# Shaping a nanobody against a nucleotidyl transferase domain

The target is a polymerase nucleotidyl transferase domain-containing protein from Actinomycetes. The site is a largely helical surface beside a short strand, with both hydrophobic and charged side chains.

Target sequence: MSVVTVESEALRDLLRAHRLVIDQLLHRYGATHPRLIGSVSRGDATAASDIDLMVDLLPGHGNPLFRVAGLSEELTEALGHRVDVVTPDLLRENVSLTALRDARPL

Starting nanobody: QLQLVESGGGLVQAGGSMRLSCAASGTRIPSLMGWHRQAPGKQRELVAKILTRYTNYDDSVKGRFTISRDNTKNTVYLQMNSLKVEDTAVYYCAAFNPSTGTFGYWGQGTQVTVSS

Structure prediction before any mutation:
């Protein structure tokens, strides 16, 4: 029946609908190359799933931890749904490498 | 308006375990939370942090301490195992303040004393 859950399609649609504000926030935080990872990228998200967004950070824009945290909070507010921002360095310490394989360009 | 209250500290023998809780009220806890500690005569230091579900630890506590969160209870925890006398400190819960872009909300602290 379904290869991609209804929840995954809804969250992908939410991202498309807000692409302008997402790009503005990414620019403000010096973040580039946004790509979906996790359940939304795999297509197996549920009602409880967060949106996982991986980015690269440009140098010279301040403390990376606080930038990622601030970007996460502003994206969550803008979309009305929790958005978790990570970088490749954070992933290498905490999650399996399969998350990197599943990355989908935003 | 976010308020943080730590609990769970006390006296414990070296090698023992203790769990600290940080109950938040006023608003939901942000993606980034941390546990800091301050030993007598030392500067306050970050020992554990959690960004959403991604955790990181100071080298002095890796493998012994575990930070976790329960968003439905608006609470953050620090499980401390294999405690050492050097872990003696006041432990503070901290929350990211989006307005300042830094840790901007702090609890009052809870004393942890590890006896030999």
């Amino acid at each position: 029946m379904s290869v991609v859950t209804v929840e995954s399609e809804a969250l992908r649609d939410l991202l498309r609908a807000h692409r302008l504000v997402i790009d503005q926030l990414l620019h403000r935080y010096g973040a580039t190359h946004p790509r979906l990872i996790g359940s939304v990228s795999r297509g197996d998200a549920t009602a409880a799933s967060d949106i996982d967004l991986m980015v690269d950070l440009l140098p010279g824009h301040g403390n990376p931890l606080f930038r990622v945290a601030g970007l996460s909070e502003e994206l969550t507010e803008a979309l009305g749904h929790r958005v978790d921002v990570v970088t490749p360095d954070l992933l290498r310490e905490n999650v399996s490498l399969t998350a990197l394989r599943d990355a989908r360009p935003l | 308006q976010l308020q943080l209250v730590e609990s769970g500290g006390g006296l414990v023998q070296a090698g023992g375990s203790m769990r600290l809780s940080c109950a938040a009220s006023g608003t939901r806890i942000p993606s980034l939370m941390g546990w800091h500690r301050q030993a007598p005569g030392k500067q306050r230091e970050l020992v554990a942090k959690i960004l959403t579900r991604y955790t990181n630890y100071d080298d002095s506590v890796k493998g012994r301490f575990t930070i976790s969160r329960d968003n439905t209870k608006n609470t953050v925890y620090l499980q401390m195992n294999s405690l050492k006398v050097e872990d003696t400190a006041v432990y503070y819960c901290a929350a990211f303040n989006p307005s300042t872009g830094t840790f901007g909300y702090w609890g009052q602290g809870t004393q942890v004393t590890v006896s030999s």

All structures and binding outcomes here are predictions from a modelled interface, not measurements. Numbering runs sequentially along each chain and follows no antibody scheme.

At the start, the binder's L32 in CDR1 and F96 in CDR3 rest against target F66 and A69, while CDR2 reaches from target L65 across to D84 and L90. Each round mutates the reference, meaning the best design so far.

## CDR1 and CDR2 along the helix and strand

Round 1 makes R53Y/Y54M, and predicted binding is weaker. Binder R53 forms salt bridges with target D52 and D84, which the neutral tyrosine trades for contact with V86. At binder position 54, methionine keeps target V86, L90 and L91 but gives up N94 and V95. Either loss could matter, and neither mutation is kept.

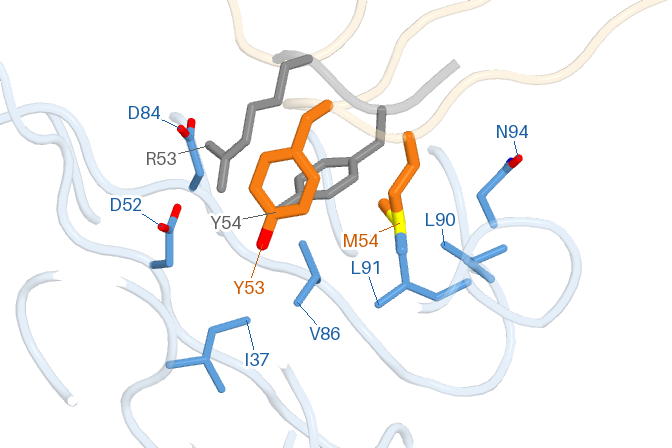
R53Y/Y54M near target D52, D84, V86 and L90, with old side chains in gray, new ones in orange and target residues in blue. Dashes in these pictures mark polar contacts in a single prediction; a bond that most other predictions lack is treated as absent in the text.

Round 2 tries P30A, which gives a far poorer predicted binder. Binder P30 only grazes target E73, yet the alanine variant cannot be placed on the target with confidence. So slight a contact does not explain the result. The starting design remains the reference.

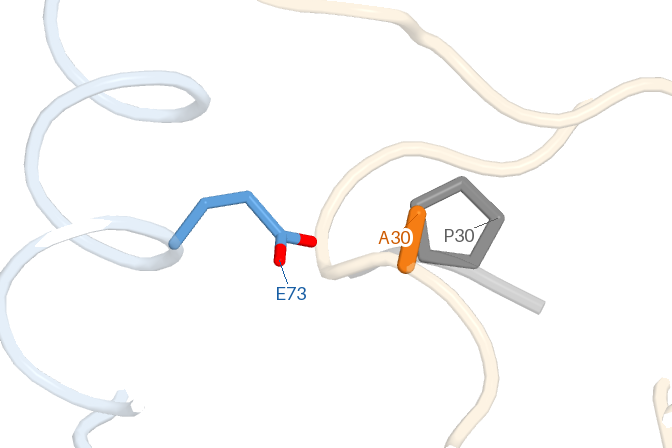
P30A beside target E73.

With L51Y/S99P in round 3, the modelled interface improves. Binder L51 touches target V68, A69 and L90. Tyrosine keeps these, adds L65 and V85, and hydrogen-bonds to the target backbone at V68 and V85. Its ring suits hydrophobic surroundings, while its hydroxyl can satisfy polar backbone groups among them. Binder position 99 has no lasting contact before or after, so the tyrosine is the likelier cause, though this round cannot separate them. Both mutations enter the reference.

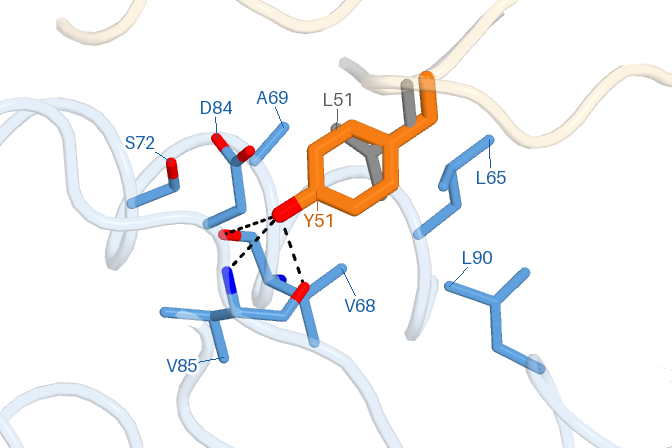
L51Y among target L65, V68, A69, V85 and L90.

Round 4, Y51F/Y54I, is predicted to weaken binding. Binder F51 has the same packing partners as tyrosine but no hydroxyl to bond with the backbone. Binder I54 retains target L90 and N94 while losing V86 and L91. New contacts elsewhere, including a salt bridge from binder R28 to target E73, apparently do not compensate. Either mutation could be responsible, and both are dropped.

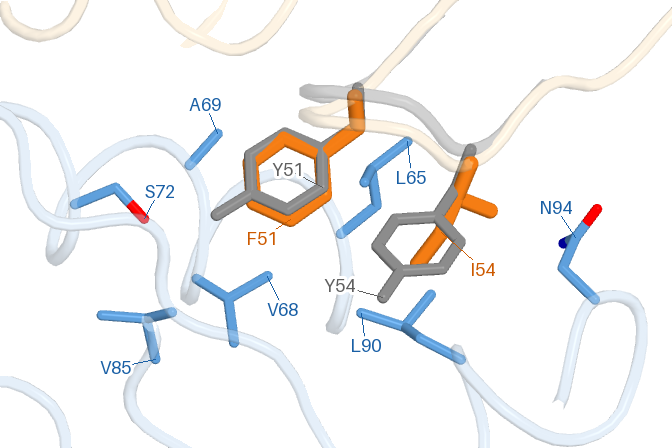
Y51F/Y54I with target V68, V85, L90 and N94.

Round 5 introduces Y54F/T100E, and predicted binding is stronger. Binder F54 stays against target V86, L90 and L91, a nonpolar patch that plausibly suits a ring without a hydroxyl, and leaves N94 in this model. Binder position 100 makes no consistent contact in either form, although nearby T102 gains one with target F66. The contacts do not settle which mutation helps, and both are carried forward.

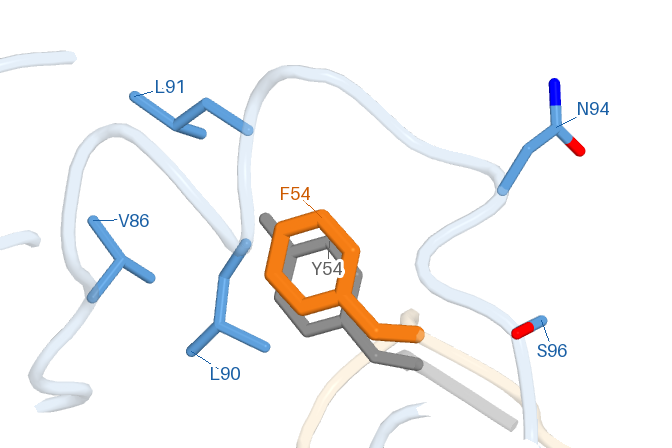
Y54F beside target V86, L90, L91 and N94.

## The helix face from target F66 to E74

In round 6, P30R/D58G leaves predicted binding about the same. Arginine lies against target E73, as proline does in the reference, and binder position 58 stays out of steady contact. Elsewhere, binder R28 gains a salt bridge to target E73, while binder F96 and T102 lose target G70 and F66 respectively. Proline thus seems replaceable in this setting, so its rigidity alone is an unlikely explanation for round 2. The reference is unchanged.

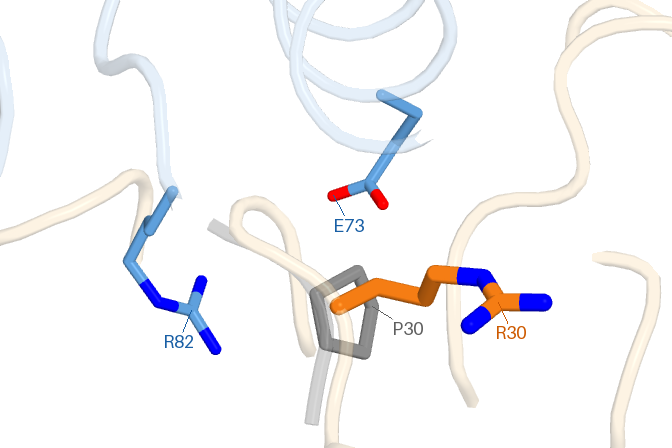
P30R near target E73 and R82.

Round 7 combines L32Y/F54Y, and the modelled interface deteriorates sharply. Binder L32 touches target L65, F66 and A69, whereas tyrosine loses F66. Binder F96 also parts from target G70, and T102 from target F66. Binder Y54 keeps its hydrophobic partners and regains target N94. Because earlier references tolerate Y54, suspicion falls on the bulkier residue at 32, though that change is not tested alone. Neither mutation is retained.

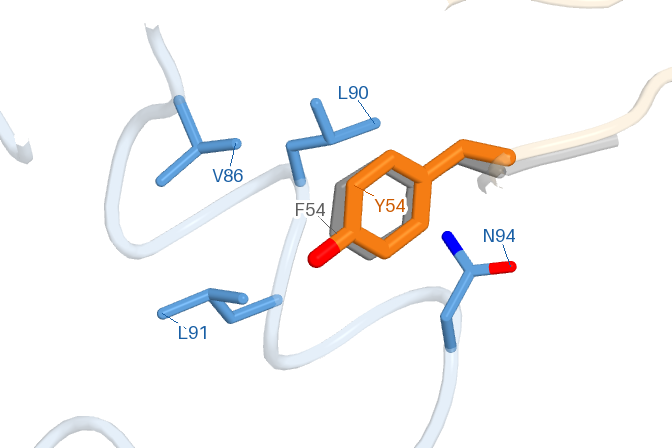
F54Y with target V86, L90, L91 and N94.

Round 8 makes P98V and yields a better predicted binder. Binder P98 touches target E73, and valine extends the contact to E74. Although glutamates are charged at their tips, their side chains begin with nonpolar carbons, which a branched hydrocarbon may cover well. Removing proline could also let the loop settle differently. The gain belongs to this single mutation, and V98 joins the reference.

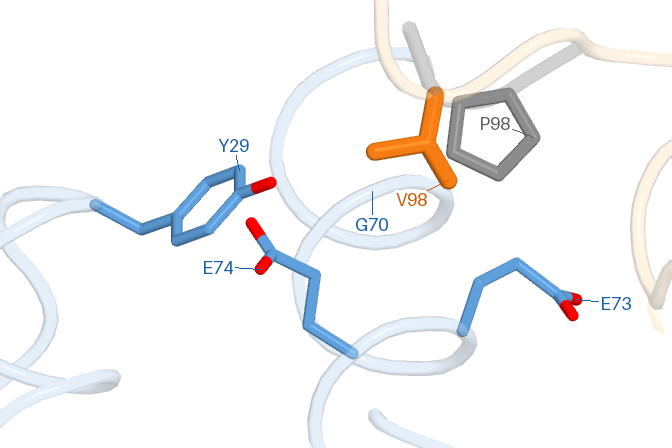
P98V beside target G70, E73 and E74.

## The CDR2 contacts and the CDR3 edge

Round 9 tests F54M, with little change in predicted binding. In the current reference, binder F54 meets target V86, L90, L91 and N94, while methionine meets only L90 and N94. A flexible hydrophobic chain seems adequate here. These are also the partners of I54 in round 4, which hints that the missing hydroxyl at binder position 51 matters more in that pair. The reference keeps F54.

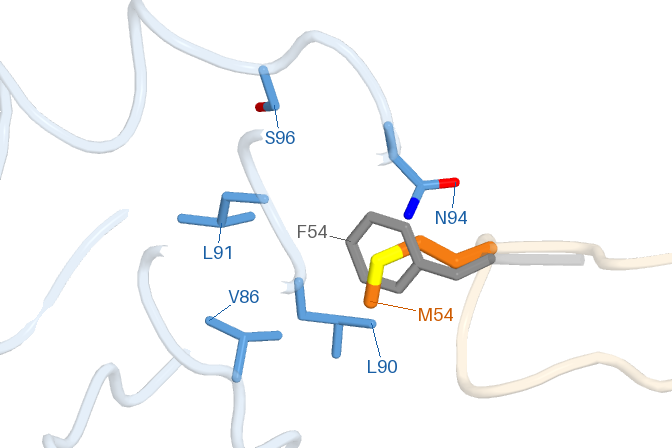
F54M against target V86, L90, L91 and N94.

Round 10 applies Y51L, and predicted binding is much weaker. Leucine still touches target L65, V68 and A69, but it loses V85, L90 and the backbone hydrogen bonds. Since binder P99 stays in place, this reversal isolates the value of the tyrosine introduced in round 3. Leucine probably lacks both the reach and the polar tip that this pocket favors, and Y51 stays.

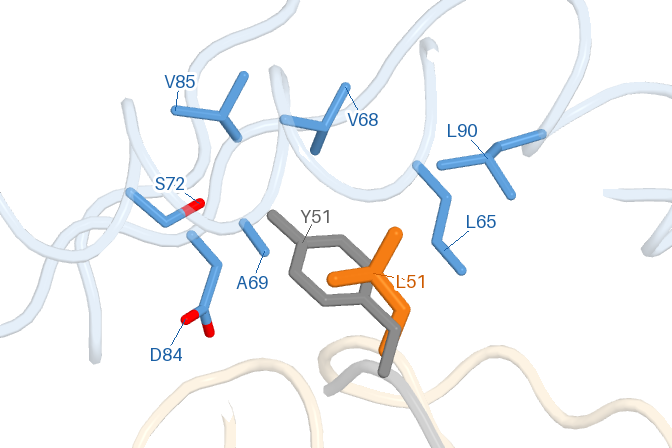
Y51L among target L65, V68, A69, V85 and L90.

After K49W/V98Y in round 11, the modelled interface is about as good as before. Tryptophan leans on target L65, just as binder K49 does. Binder Y98 keeps target E73 and E74 and adds a hydrogen bond to E77, while binder P30 loses its contact with E73. An extra hydrogen bond may bring little if water can serve the same groups, or the two mutations may offset each other. Neither is adopted.

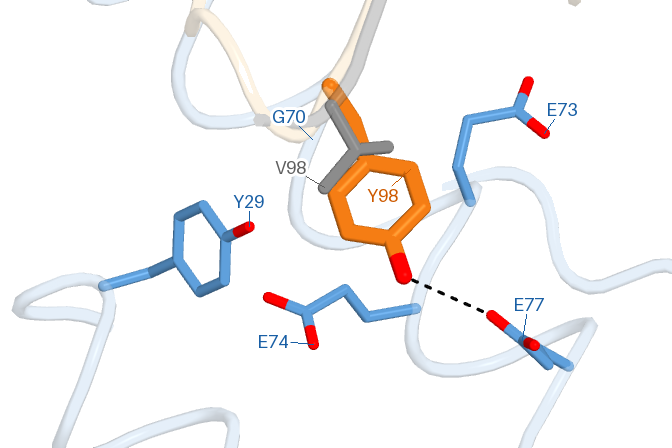
V98Y near target E73, E74 and E77.

Round 12, P30A/Y51R, is predicted to weaken binding greatly. No reliable placement emerges, so there are no new contacts to inspect. Arginine would bring a charge into the hydrophobic surroundings of binder Y51, but P30A is already damaging alone in round 2, so the blame cannot be assigned. The reference stands.

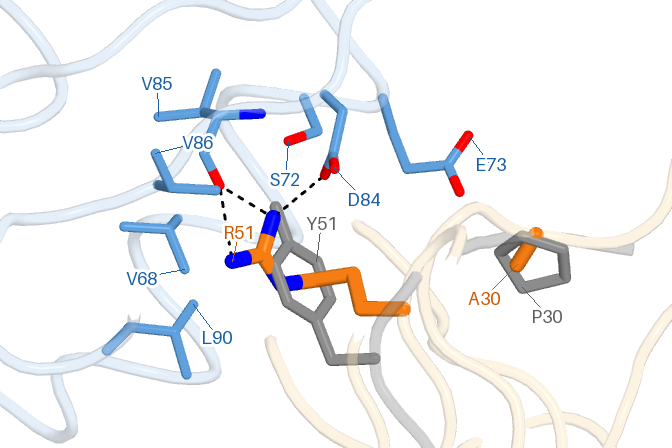
P30A/Y51R with target V68, E73, V85 and L90.

Round 13 tries Y51V, and the result is a far poorer predicted binder. Its position on the target is again uncertain. Valine is shorter than leucine and has no hydroxyl, so it presumably can neither span the space from target L65 to V85 nor bond to the backbone there. The mutation is discarded.

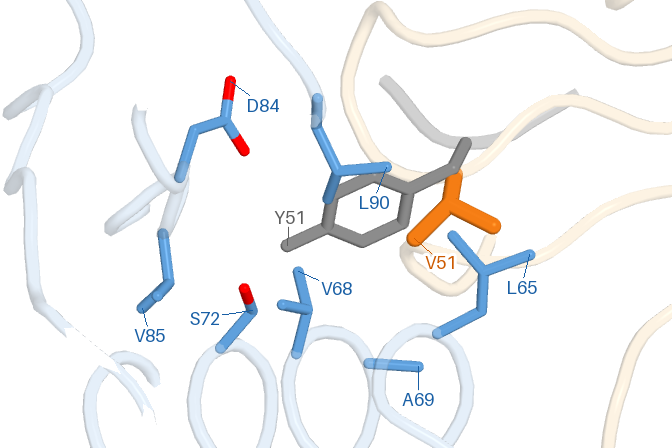
Y51V amid target L65, V68, V85 and L90.

## The hydrophobic patches at target F66 and L90

Under F54I/F96Q in round 14, the modelled interface deteriorates. Binder I54 loses target V86 and L91. Binder F96 covers target F66, A69 and G70, whereas glutamine keeps only F66, adding a hydrogen bond to its backbone. Methionine at 54 sheds the same contacts without evident cost, so the loss of the ring at 96 is a plausible cause, although isoleucine's branched shape could also contribute. Both phenylalanines remain in the reference.

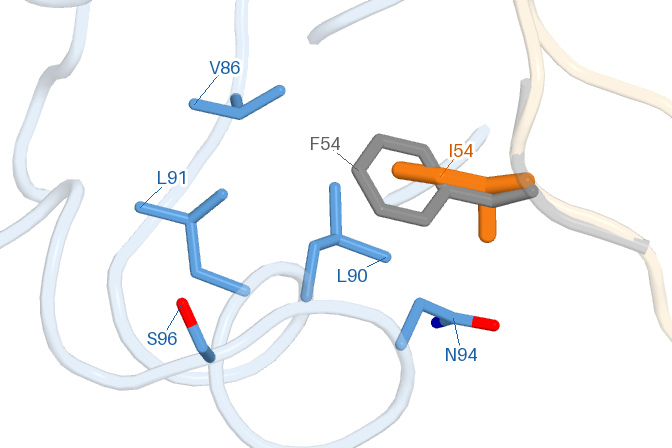
F54I beside target V86, L90, L91 and N94.

Round 15 makes T102N, and predicted binding holds roughly steady. Threonine and asparagine both rest against target F66, suggesting that either small polar side chain can supply this contact. The reference keeps T102.

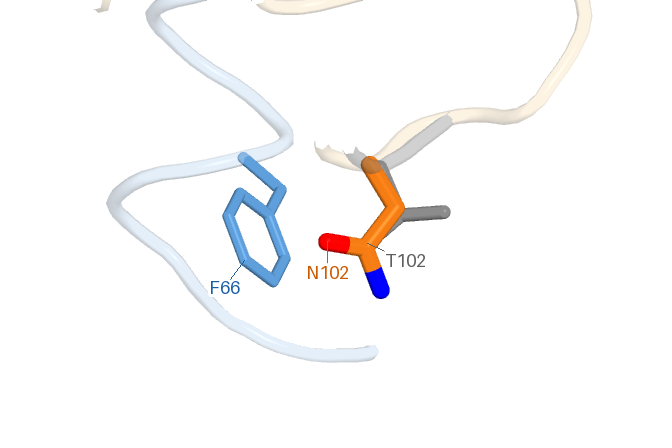
T102N next to target F66.

Round 16 pairs Y51I/F54M, and predicted binding is far weaker. The model finds no dependable arrangement for the complex. F54M alone makes little difference in round 9, which points to the isoleucine. Like leucine and valine, it lacks the ring and hydroxyl with which binder Y51 engages target V68 and V85. Neither mutation is kept.

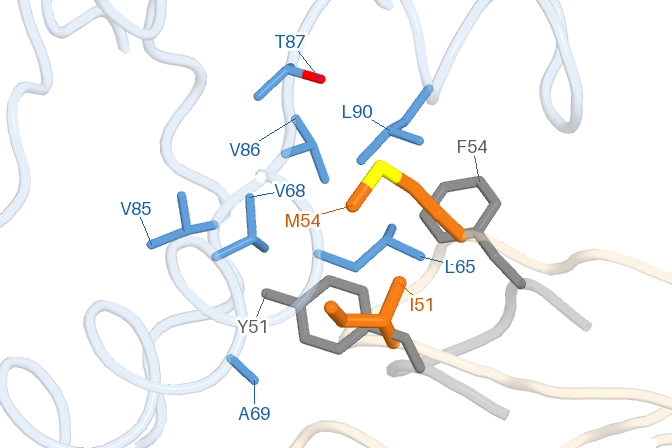
Y51I/F54M with target L65, V68, V85, V86 and L90.

## What the target wants from a binder

The best design is the reference from round 8, carrying L51Y/Y54F/P98V/S99P/T100E. It is a far better predicted binder than the start, and its interface is modelled with confidence.

Final sequence: QLQLVESGGGLVQAGGSMRLSCAASGTRIPSLMGWHRQAPGKQRELVAKIYTRFTNYDDSVKGRFTISRDNTKNTVYLQMNSLKVEDTAVYYCAAFNVPEGTFGYWGQGTQVTVSS

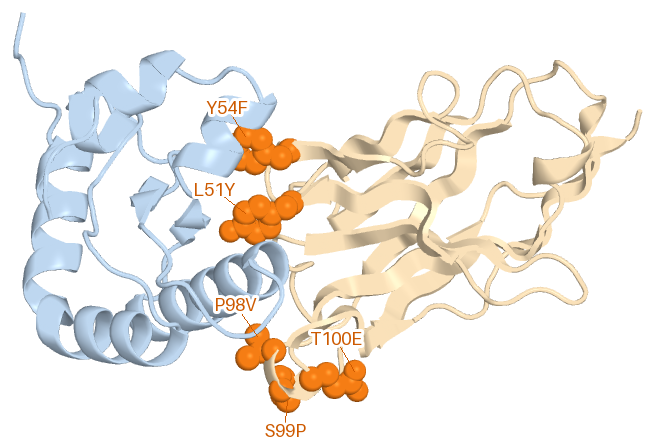
The whole final complex, with the target in pale blue, the binder in pale orange and side chains that differ from the start as orange spheres.

Above all, the predictions favor tyrosine at binder position 51, with its ring among target L65, V68, A69, V85 and L90 and its hydroxyl bonded to the backbone of V68 and V85. They also favor valine over proline at binder position 98, against target E73 and E74. Binder position 54, beside target L90, accepts either phenylalanine or methionine. Hydrophobic cover of target F66 and A69 by binder L32 and F96 appears worth preserving, though that evidence comes from paired mutations. Binder P99 and E100 have no demonstrated benefit of their own, and the starting salt bridges of binder R53 are absent from the final interface.

The predictions argue against aliphatic side chains at binder position 51 and alanine at 30. Less certainly, they disfavor phenylalanine or arginine at 51, tyrosine at 32 and glutamine at 96. Overall, they favor close hydrophobic packing along the target's helices, anchored by a tyrosine that reaches the target backbone.